Biochemist: The target is dihydroneopterin aldolase from Azospirillaceae: MNDQNLRILIKQVAVDLPLGVPPAATPCLFSLTLETDITGPFLGDTDDLHITIDYSRIVRHILQVLPGQGPFADAATVAEAVLVYVTAFDERITGQHLWMQAGHLELERNWRRGT

The starting antibody Fv, numbered sequentially along each chain, is: VH: QVQLVQSGAEVKKPGSSVKVSCKASGGTSNSRLTSWVRQAPGQGLEWMGWINTVRGYANYAQKFQGRVIITADESSNTAYMELNSLKSEDTAVYYCAKGPGDKDSSGLYDSLPYFDIWGQGTMVTVSS VL: DIVLTQTPLSLPVSLGDQASISCRSSQSLLHSDGNNYLHWYLQKPGQSPKLLIYKASNRASGVPDRFSGSGSGTDFTLKISRVEAEDLGVYFCSQSDDYTSVTFGAGTKLELK

Co-folded model of the target and the binder:
Amino acid sequence: MNDQNLRILIKQVAVDLPLGVPPAATPCLFSLTLETDITGPFLGDTDDLHITIDYSRIVRHILQVLPGQGPFADAATVAEAVLVYVTAFDERITGQHLWMQAGHLELERNWRRGT
Amino acid sequence: QVQLVQSGAEVKKPGSSVKVSCKASGGTSNSRLTSWVRQAPGQGLEWMGWINTVRGYANYAQKFQGRVIITADESSNTAYMELNSLKSEDTAVYYCAKGPGDKDSSGLYDSLPYFDIWGQGTMVTVSS
Amino acid sequence: DIVLTQTPLSLPVSLGDQASISCRSSQSLLHSDGNNYLHWYLQKPGQSPKLLIYKASNRASGVPDRFSGSGSGTDFTLKISRVEAEDLGVYFCSQSDDYTSVTFGAGTKLELK
């Protein structure tokens, strides 16, 4: 049971990305699970229920910044770009699971801090 | 070999909706996408969209965006296509279809994008 | 969307003839993996379409070797070396971009003279 550590779920972020050779606007869907070392039950009073990791910035990055980093040669290149960004976003993120769909391709990636 | 079995023919009035089912049975497929394709009488084939039946994510052809809803129930191996605001030009045979699939050791799934398995078709007639 | 133009739309034949059907794409279907994502289907009257050729030149399981596909980029051809009665019906080419959409040609009706 991980009720001591905060887990953040980011689901179904949809964006068209320029993928392939030649590049074509491709519907992509992202879901991320972020493992953190933030202790939810030990934060003190109820005002500490606000999450200090601003994951809305991660969502905005995928929607607004990631398309301009293209064109991307393939789905794996997109996944790597997202993993690199999230890994650097906040030191308190200790792991992530990325799922993405890009057209008919689907992939998952896992990352843990210290690997 | 996977079989796709569709629900029976339907007669509908303009302005109503139809929901066609497509059950996969009789084997396994590494393909996680199910597509819907329609064919008006005497006409060619028209792709409507696909769904990832494991994740519930659907992608639609532009022509049908806003009128079609594709869903899936993984526990029953059934995909559904619902078309709203029916018009007489929606009279067609509606097919579900799947291709073969690959999965590699790195967690990449490729639902290969050609259809070697087709349902028997469901005739939908829209008339007043 | 990628437009597929089939010619001819009707192809009258005698049994035993060689038949040739063309499909032209509005843009290249050759992908970086070296494959052309162009496929051929046959639909007999009252039946669902059946896959004949995938990725331009590969015969699907159970398809006789009198069927062959060729072409690359924008121009593709399906050939039947000797037409048999079971080959009559409507032939569709189809493209499937890895990341965009699926489209079909208008079809070519193979029919007896």
């Amino acid at each position: 049971m991980n009720d001591q550590n905060l887990r953040i779920l980011i689901k179904q972020v949809a964006v068209d990305l320029p993928l392939g050779v030649p590049p074509a606007a491709t519907p992509c869907l992202f879901s991320l699970t972020l493992e953190t070392d933030i202790t939810g039950p030990f934060l003190g009073d109820t005002d500490d229920l606000h999450i200090t990791i601003d994951y809305s910035r991660i969502v905005r990055h995928i929607l607004q910044v990631l398309p301009g980093q293209g064109p991307f040669a393939d789905a794996a290149t997109v996944a790597e770009a997202v993993l690199v960004y999230v890994t650097a976003f906040d030191e308190r993120i200790t792991g992530q699971h990325l799922w993405m769909q890009a057209g008919h391709l689907e992939l998952e990636r896992n990352w843990r801090r210290g690997t | 070999q996977v079989q796709l079995v569709q629900s029976g023919a339907e007669v509908k009035k303009p302005g109503s909706s139809v929901k066609v089912s497509c059950k996969a049975s009789g084997g396994t497929s590494n393909s996680r996408l199910t597509s819907w394709v329609r064919q008006a009488p005497g006409q060619g084939l028209e792709w409507m969209g696909w769904i990832n039946t494991v994740r519930g994510y659907a992608n639609y052809a532009q022509k049908f965006q806003g009128r079609v809803i594709i869903t899936a129930d993984e526990s029953s191996n059934t995909a559904y296509m619902e078309l709203n605001s029916l018009k007489s030009e929606d009279t067609a045979v509606y097919y579900c279809a799947k291709g073969p699939g690959d999965k590699d050791s790195s967690g990449l799934y490729d639902s290969l994008p050609y259809f070697d398995i087709w349902g028997q078709g469901t005739m939908v007639t829209v008339s007043s | 969307d990628i437009v597929l133009t089939q010619t001819p739309l009707s192809l009258p034949v005698s049994l035993g003839d060689q038949a040739s059907i063309s499909c032209r794409s509005s843009q290249s279907l050759l992908h970086s993996d070296g494959n052309n994502y162009l496929h051929w289907y046959l639909q007999k009257p009252g039946q669902s379409p059946k896959l004949l050729i995938y990725k331009a030149s590969n015969r699907a399981s159970g398809v006789p070797d009198r069927f062959s596909g060729s072409g690359s980029g924008t121009d593709f051809t399906l050939k039947i070396s000797r037409v048999e009665a079971e080959d009559l019906g409507v032939y569709f080419c189809s493209q499937s971009d890895d990341y965009t959409s699926v489209t079909f040609g208008a079809g070519t009706k193979l029919e007896l003279k």

Structural biologist: Every structure and binding effect we discuss is computed rather than measured.

Biochemist: If heavy-chain D110A is the only change, does binding stay the same?

Structural biologist: No, it is predicted to decrease. Asp110, in CDR-H3, hydrogen-bonds to target His104 and rests against target Leu105. Alanine cannot make that bond and offers less surface, which may explain the loss, though the variant cannot be placed reliably.

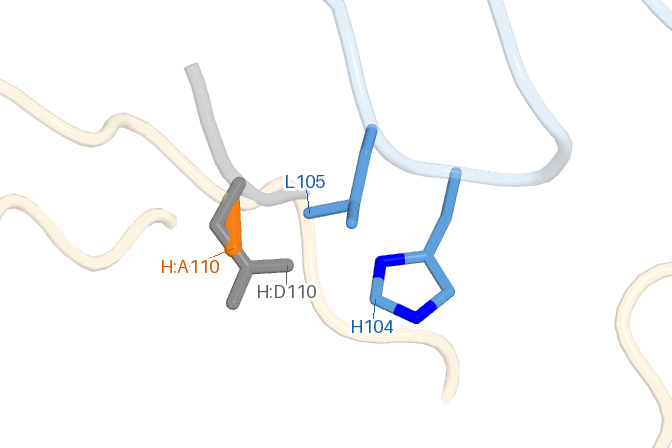
Heavy-chain D110A is overlaid on the earlier pose near target His104 and Leu105, with the old side chain gray, the new one orange and target residues blue. Dashes in these pictures mark polar contacts in a single prediction; the text follows the consensus of the predictions, so the two can differ.

Biochemist: Is heavy-chain Y57D + Y109L with light-chain Y99K likely to gain or lose affinity?

Structural biologist: Likely to lose a great deal. Heavy-chain Tyr57 lies against target Leu29 and Gln101, heavy-chain Tyr109 against target Glu106, and light-chain Tyr99 against target Thr26 and Leu105. The new contacts are uncertain. Losing the rings and putting charges beside leucines could both hurt, but no mutation can be singled out.

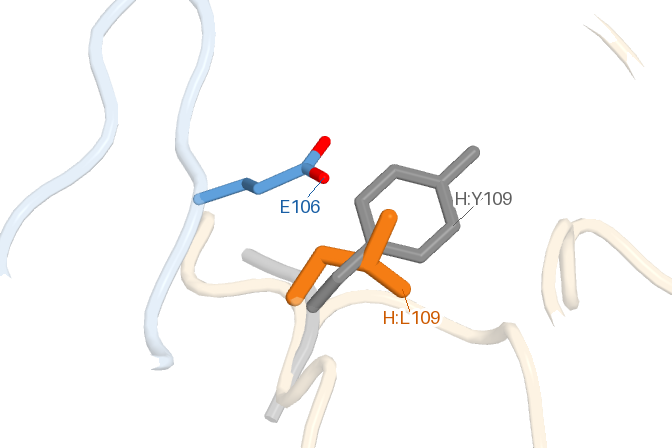
Heavy-chain Y109L is shown with target Glu106.

Biochemist: Evaluate heavy-chain D110W: better binder, worse or equivalent?

Structural biologist: Much worse, by prediction, with no dependable pose. Tryptophan supplies bulk where alanine removes it, yet neither matches aspartate. I infer that the spot beside target His104 and Leu105 suits a compact polar group.

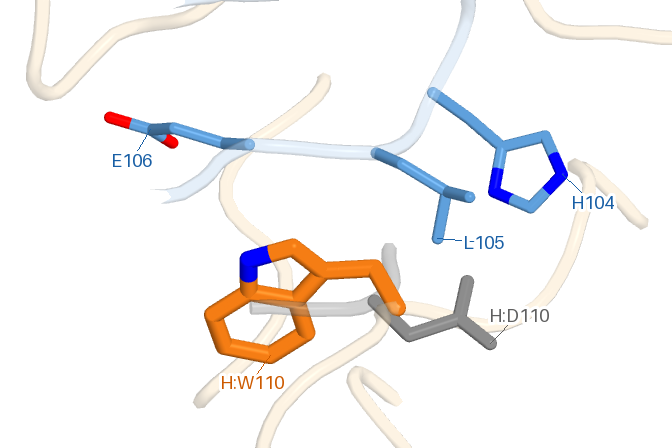
Heavy-chain D110W is overlaid on the earlier pose near target His104, Leu105 and Glu106.

Biochemist: With heavy-chain L33I alone, does binding hold?

Structural biologist: Yes, it is expected to stay about the same. Leu33, in CDR-H1, sits against target His104, while isoleucine only grazes target Gln101, Gly103 and His104. A similarly sized hydrophobic residue seems adequate. The starting design remains the incumbent.

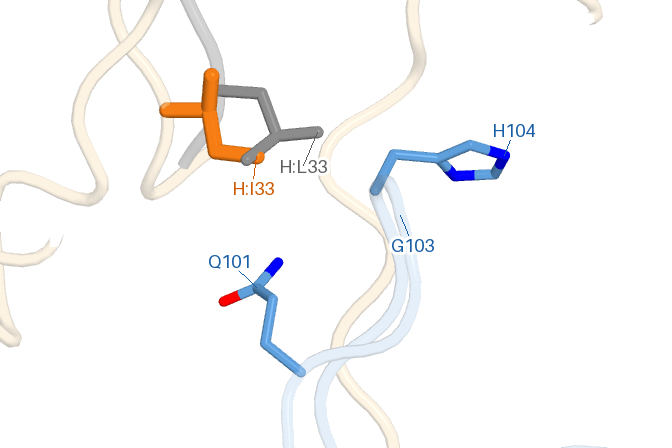
Heavy-chain L33I is shown with target Gln101, Gly103 and His104.

Biochemist: Assess heavy-chain R32Y for a gain or loss of affinity.

Structural biologist: A large loss is predicted. Arg32, in CDR-H1, lies along target Glu106 and forms a salt bridge with it. Tyrosine's placement is unresolved, but it has no positive charge to pair with that carboxylate, the likeliest explanation.

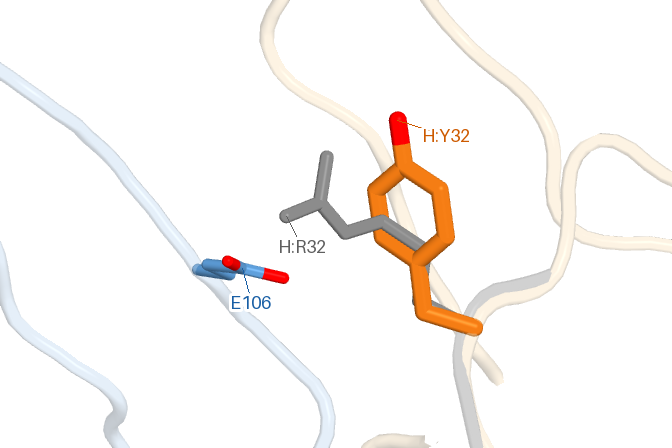
Heavy-chain R32Y is overlaid on the earlier pose near target Glu106.

Biochemist: How does heavy-chain R55Y + D110F with light-chain D98Y compare?

Structural biologist: It is modelled as a worse binder. Heavy-chain Arg55 leans on target Trp99 and forms a salt bridge with target Glu108, while both aspartates hydrogen-bond to target His104. Aromatic rings may serve these polar partners poorly, but the pose is uncertain and the effects are inseparable.

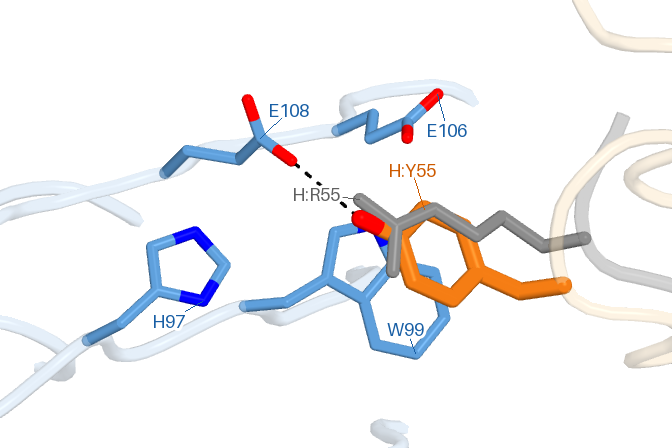
Heavy-chain R55Y is shown with target His97, Trp99, Glu106 and Glu108.

Biochemist: Would heavy-chain S111F with light-chain S32D + Y99R leave binding unchanged?

Structural biologist: No, predicted binding falls sharply, and no clear pose emerges. Heavy-chain Ser111 pairs backbone to backbone with target His104, and light-chain Ser32 merely brushes target Val21. Phenylalanine might crowd that pairing, or arginine might poorly replace the light-chain Tyr99 ring against target Thr26 and Leu105.

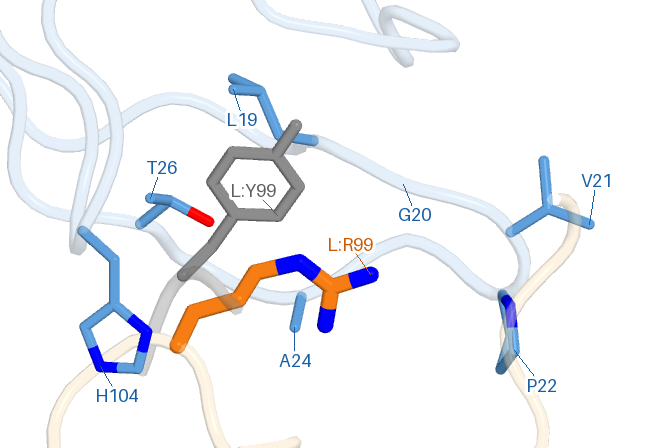
Light-chain Y99R is shown with nearby target residues, including Leu19, Pro22, Thr26 and His104.

Biochemist: Is heavy-chain Y109T likely to gain or lose affinity?

Structural biologist: Likely neither; affinity probably holds. Tyr109 lies against target Glu106 and shares a backbone hydrogen bond with it, whereas threonine makes only glancing contact. The pose shifts, and heavy-chain Asp110 and Ser111 lose their hydrogen bonds to target His104, as does heavy-chain Ser106 to target Arg109. In apparent compensation, heavy-chain Leu108 meets target Glu106 and Glu108, and heavy-chain Leu112 meets target Leu105. So the ring is dispensable, and even the Asp110 bond can be traded. The incumbent stays.

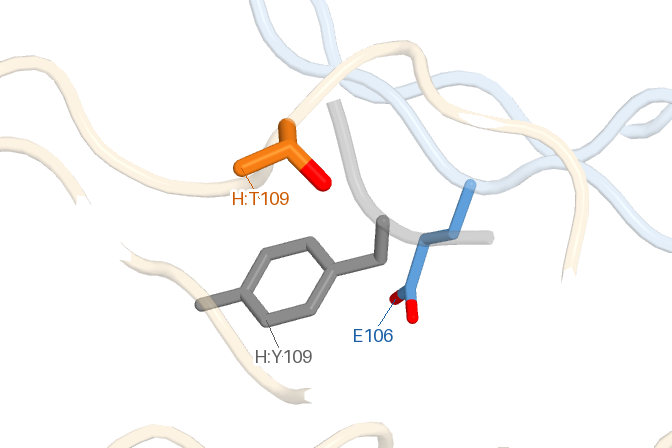
Heavy-chain Y109T is shown with target Glu106.

Biochemist: Better, worse or equivalent for heavy-chain N52K + Y109F + S111Y?

Structural biologist: Far worse in the prediction, with the binding geometry unsettled. Asn52, in CDR-H2, hydrogen-bonds to target Gln101 and Glu106, and lysine may be too long for that role. Tyrosine at 111 could disturb the backbone pairing with target His104. Phenylalanine at 109 looks milder, but none is isolated.

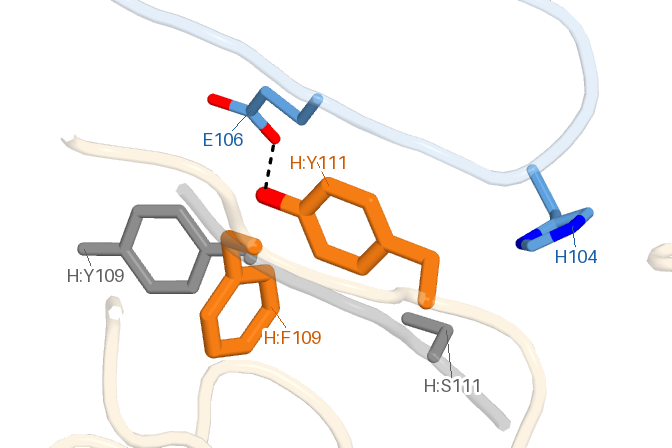
Heavy-chain Y109F + S111Y is shown with target His104 and Glu106.

Biochemist: Does binding stay level with heavy-chain L33Y + D110N and light-chain L30F?

Structural biologist: No, a steep drop is computed, without a trustworthy pose. Heavy-chain Leu33 and Asp110 both meet target His104, while light-chain Leu30 has no lasting target contact. The larger ring at 33 or the lost charge at 110 could be responsible.

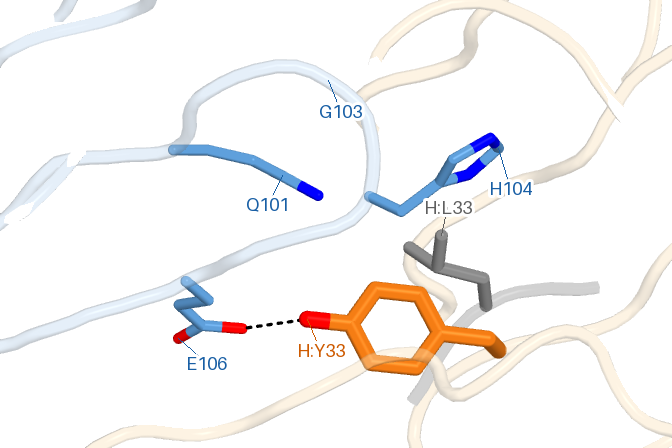
Heavy-chain L33Y is shown with target Gln101, Gly103, His104 and Glu106.

Biochemist: Assess heavy-chain R32S + R55Y + D110E: gain or loss?

Structural biologist: Probably a large loss. Removing both arginines forfeits the salt bridges to target Glu106 and Glu108. Glutamate keeps the charge beside target His104 but reaches farther. With the new arrangement uncertain, I can't say whether that length matters.

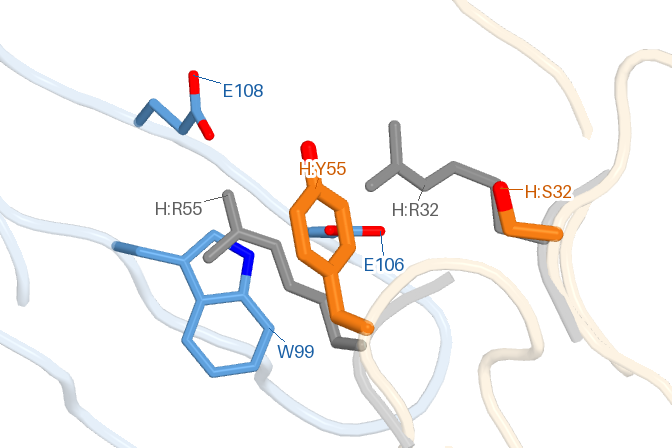
Heavy-chain R32S + R55Y is overlaid on the earlier pose near target Trp99, Glu106 and Glu108.

Biochemist: Evaluate heavy-chain D102Y + Y109R with light-chain V102P.

Structural biologist: It is predicted to be a far better binder and becomes the incumbent. Heavy-chain Arg109 keeps tyrosine's backbone bond and side-chain contact with target Glu106. Its charge plausibly suits this acidic patch, though no new salt bridge appears. Neither residue 102 touches the target steadily, before or after, but proline might stiffen CDR-L3. In that loop, light-chain Tyr99 gains contact with target Gly20 and Asp74 and hydrogen-bonds to the backbone of target Ala75. Heavy-chain Arg32 loses its close packing with target Glu106 but keeps the salt bridge. The credit belongs to the set.

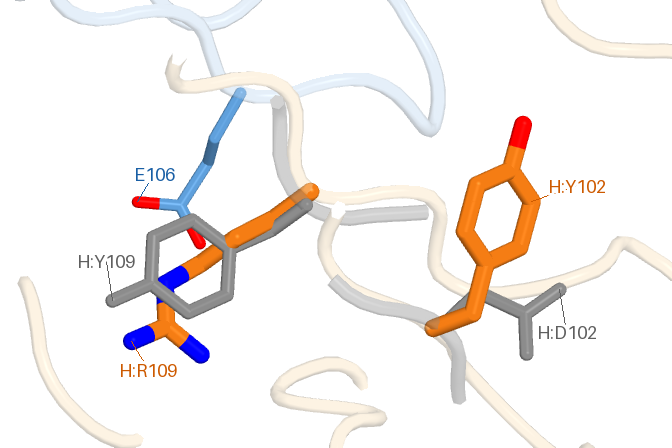
Heavy-chain D102Y + Y109R is shown with target Glu106.

Biochemist: If light-chain A60F is the only difference from this incumbent, is binding the same?

Structural biologist: No, it is predicted to increase, so this mutation is carried forward too. Neither alanine nor phenylalanine at this CDR-L2 position holds a target contact. Elsewhere, light-chain Gln27 now meets target Pro22, and light-chain Tyr99 leaves target Ala102. The effect may be indirect; the contacts don't really explain it.

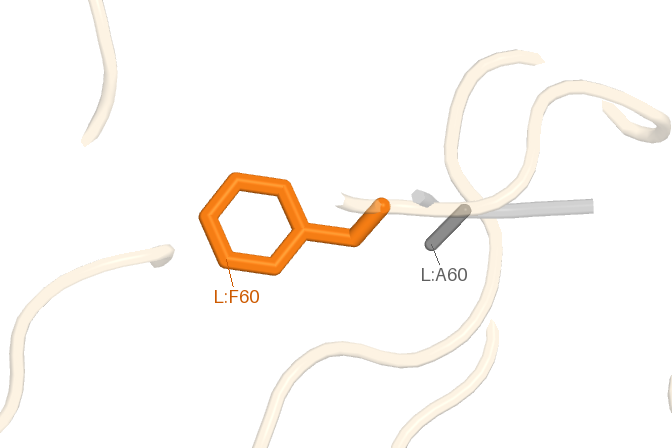
Light-chain A60F is shown with no target residue close enough to draw.

Biochemist: Is heavy-chain R32I + L33V + R55S likely to gain or lose affinity?

Structural biologist: Likely to lose heavily, and its pose is in doubt. Isoleucine cannot keep the salt bridge to target Glu106, valine offers less surface to target His104, and serine is probably too short to replace arginine against target Trp99. Any of these could contribute.

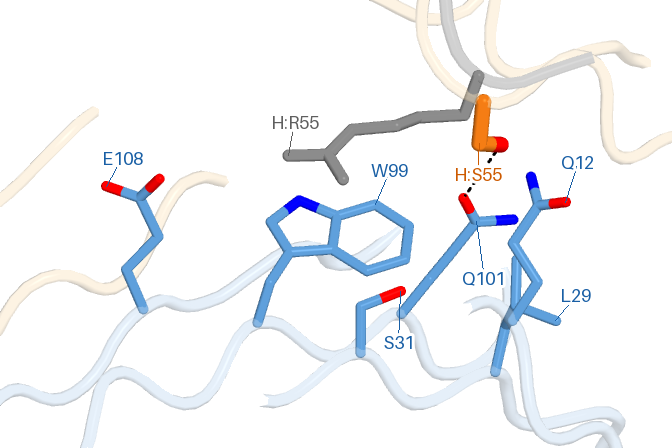
Heavy-chain R55S is shown with nearby target residues, including Trp99, Gln101 and Glu108.

Biochemist: How does heavy-chain Y57L + S111L with light-chain T100R rate?

Structural biologist: As a much worse binder, computationally. In the incumbent, heavy-chain Tyr57 covers target Cys28, Leu29 and Gln101 and hydrogen-bonds to the Cys28 backbone. Leucine touches target Leu29 and Trp99 but loses that bond. Heavy-chain Leu111 keeps the backbone pairing with target His104 and adds contact with target Gln101, His104 and Glu106, so a larger residue need not break the pairing. Light-chain Arg100 loses threonine's faint touch on target Ala24. Also gone are the backbone bond from heavy-chain Gly107 to target Glu108 and light-chain Gln27's contact with target Pro22. The added packing apparently cannot offset the losses.

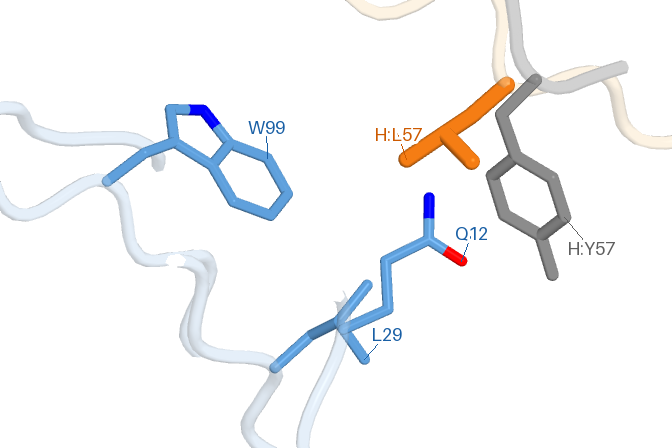
Heavy-chain Y57L is shown with target Gln12, Leu29 and Trp99, with the old binder overlaid on the new pose.

Biochemist: Would heavy-chain R32V + G107S + R109G leave binding as it is?

Structural biologist: No, it is expected to fall substantially, with no reliable placement. Both arginines facing target Glu106 disappear. Heavy-chain residues 107 and 109 also pair with the target backbone at Glu108 and Glu106, and moving a glycine from one to the other might unsettle that geometry.

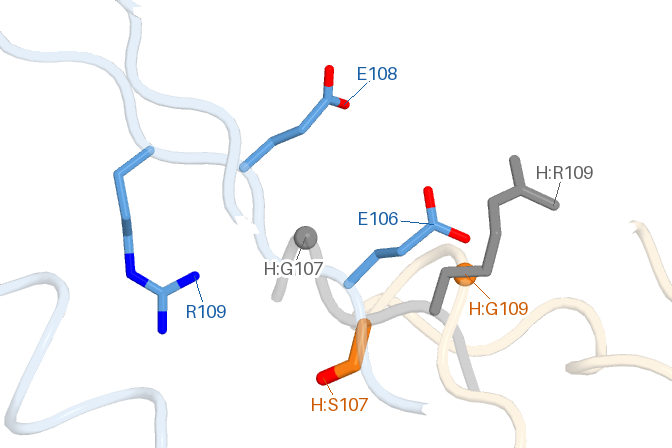
Heavy-chain G107S + R109G is overlaid on the earlier pose near target Glu106, Glu108 and Arg109.

Biochemist: Which design is best overall?

Structural biologist: The one with heavy-chain D102Y + Y109R and light-chain A60F + V102P, confidently modelled and predicted to bind far better than the start: VH: QVQLVQSGAEVKKPGSSVKVSCKASGGTSNSRLTSWVRQAPGQGLEWMGWINTVRGYANYAQKFQGRVIITADESSNTAYMELNSLKSEDTAVYYCAKGPGYKDSSGLRDSLPYFDIWGQGTMVTVSS VL: DIVLTQTPLSLPVSLGDQASISCRSSQSLLHSDGNNYLHWYLQKPGQSPKLLIYKASNRFSGVPDRFSGSGSGTDFTLKISRVEAEDLGVYFCSQSDDYTSPTFGAGTKLELK

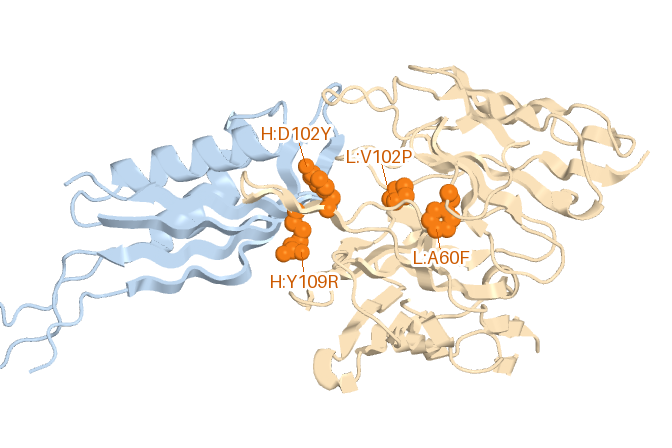
The final complex shows the target in pale blue, the binder in pale orange and the changed side chains as orange spheres.

Biochemist: What does this target want from a binder?

Structural biologist: The predictions favor a CDR-H3 that pairs backbone to backbone with target His104, Glu106 and Glu108, through heavy-chain Ser111, Arg109 and Gly107. They favor positive charge near target Glu106, most clearly heavy-chain Arg32. Around target His104 and Leu105, they prefer a compact aspartate at heavy-chain 110 and leucine or isoleucine at heavy-chain 33.

Less directly, they support heavy-chain Asn52 bonding to target Gln101, heavy-chain Arg55 against target Trp99, and tyrosines at heavy-chain 57 and light-chain 99, which combine broad packing with hydrogen bonds to the target backbone. Positions without target contact can matter too, as light-chain Phe60 suggests. The predictions argue against removing the charge at heavy-chain 32, putting alanine or tryptophan at heavy-chain 110, or replacing several contact residues at once.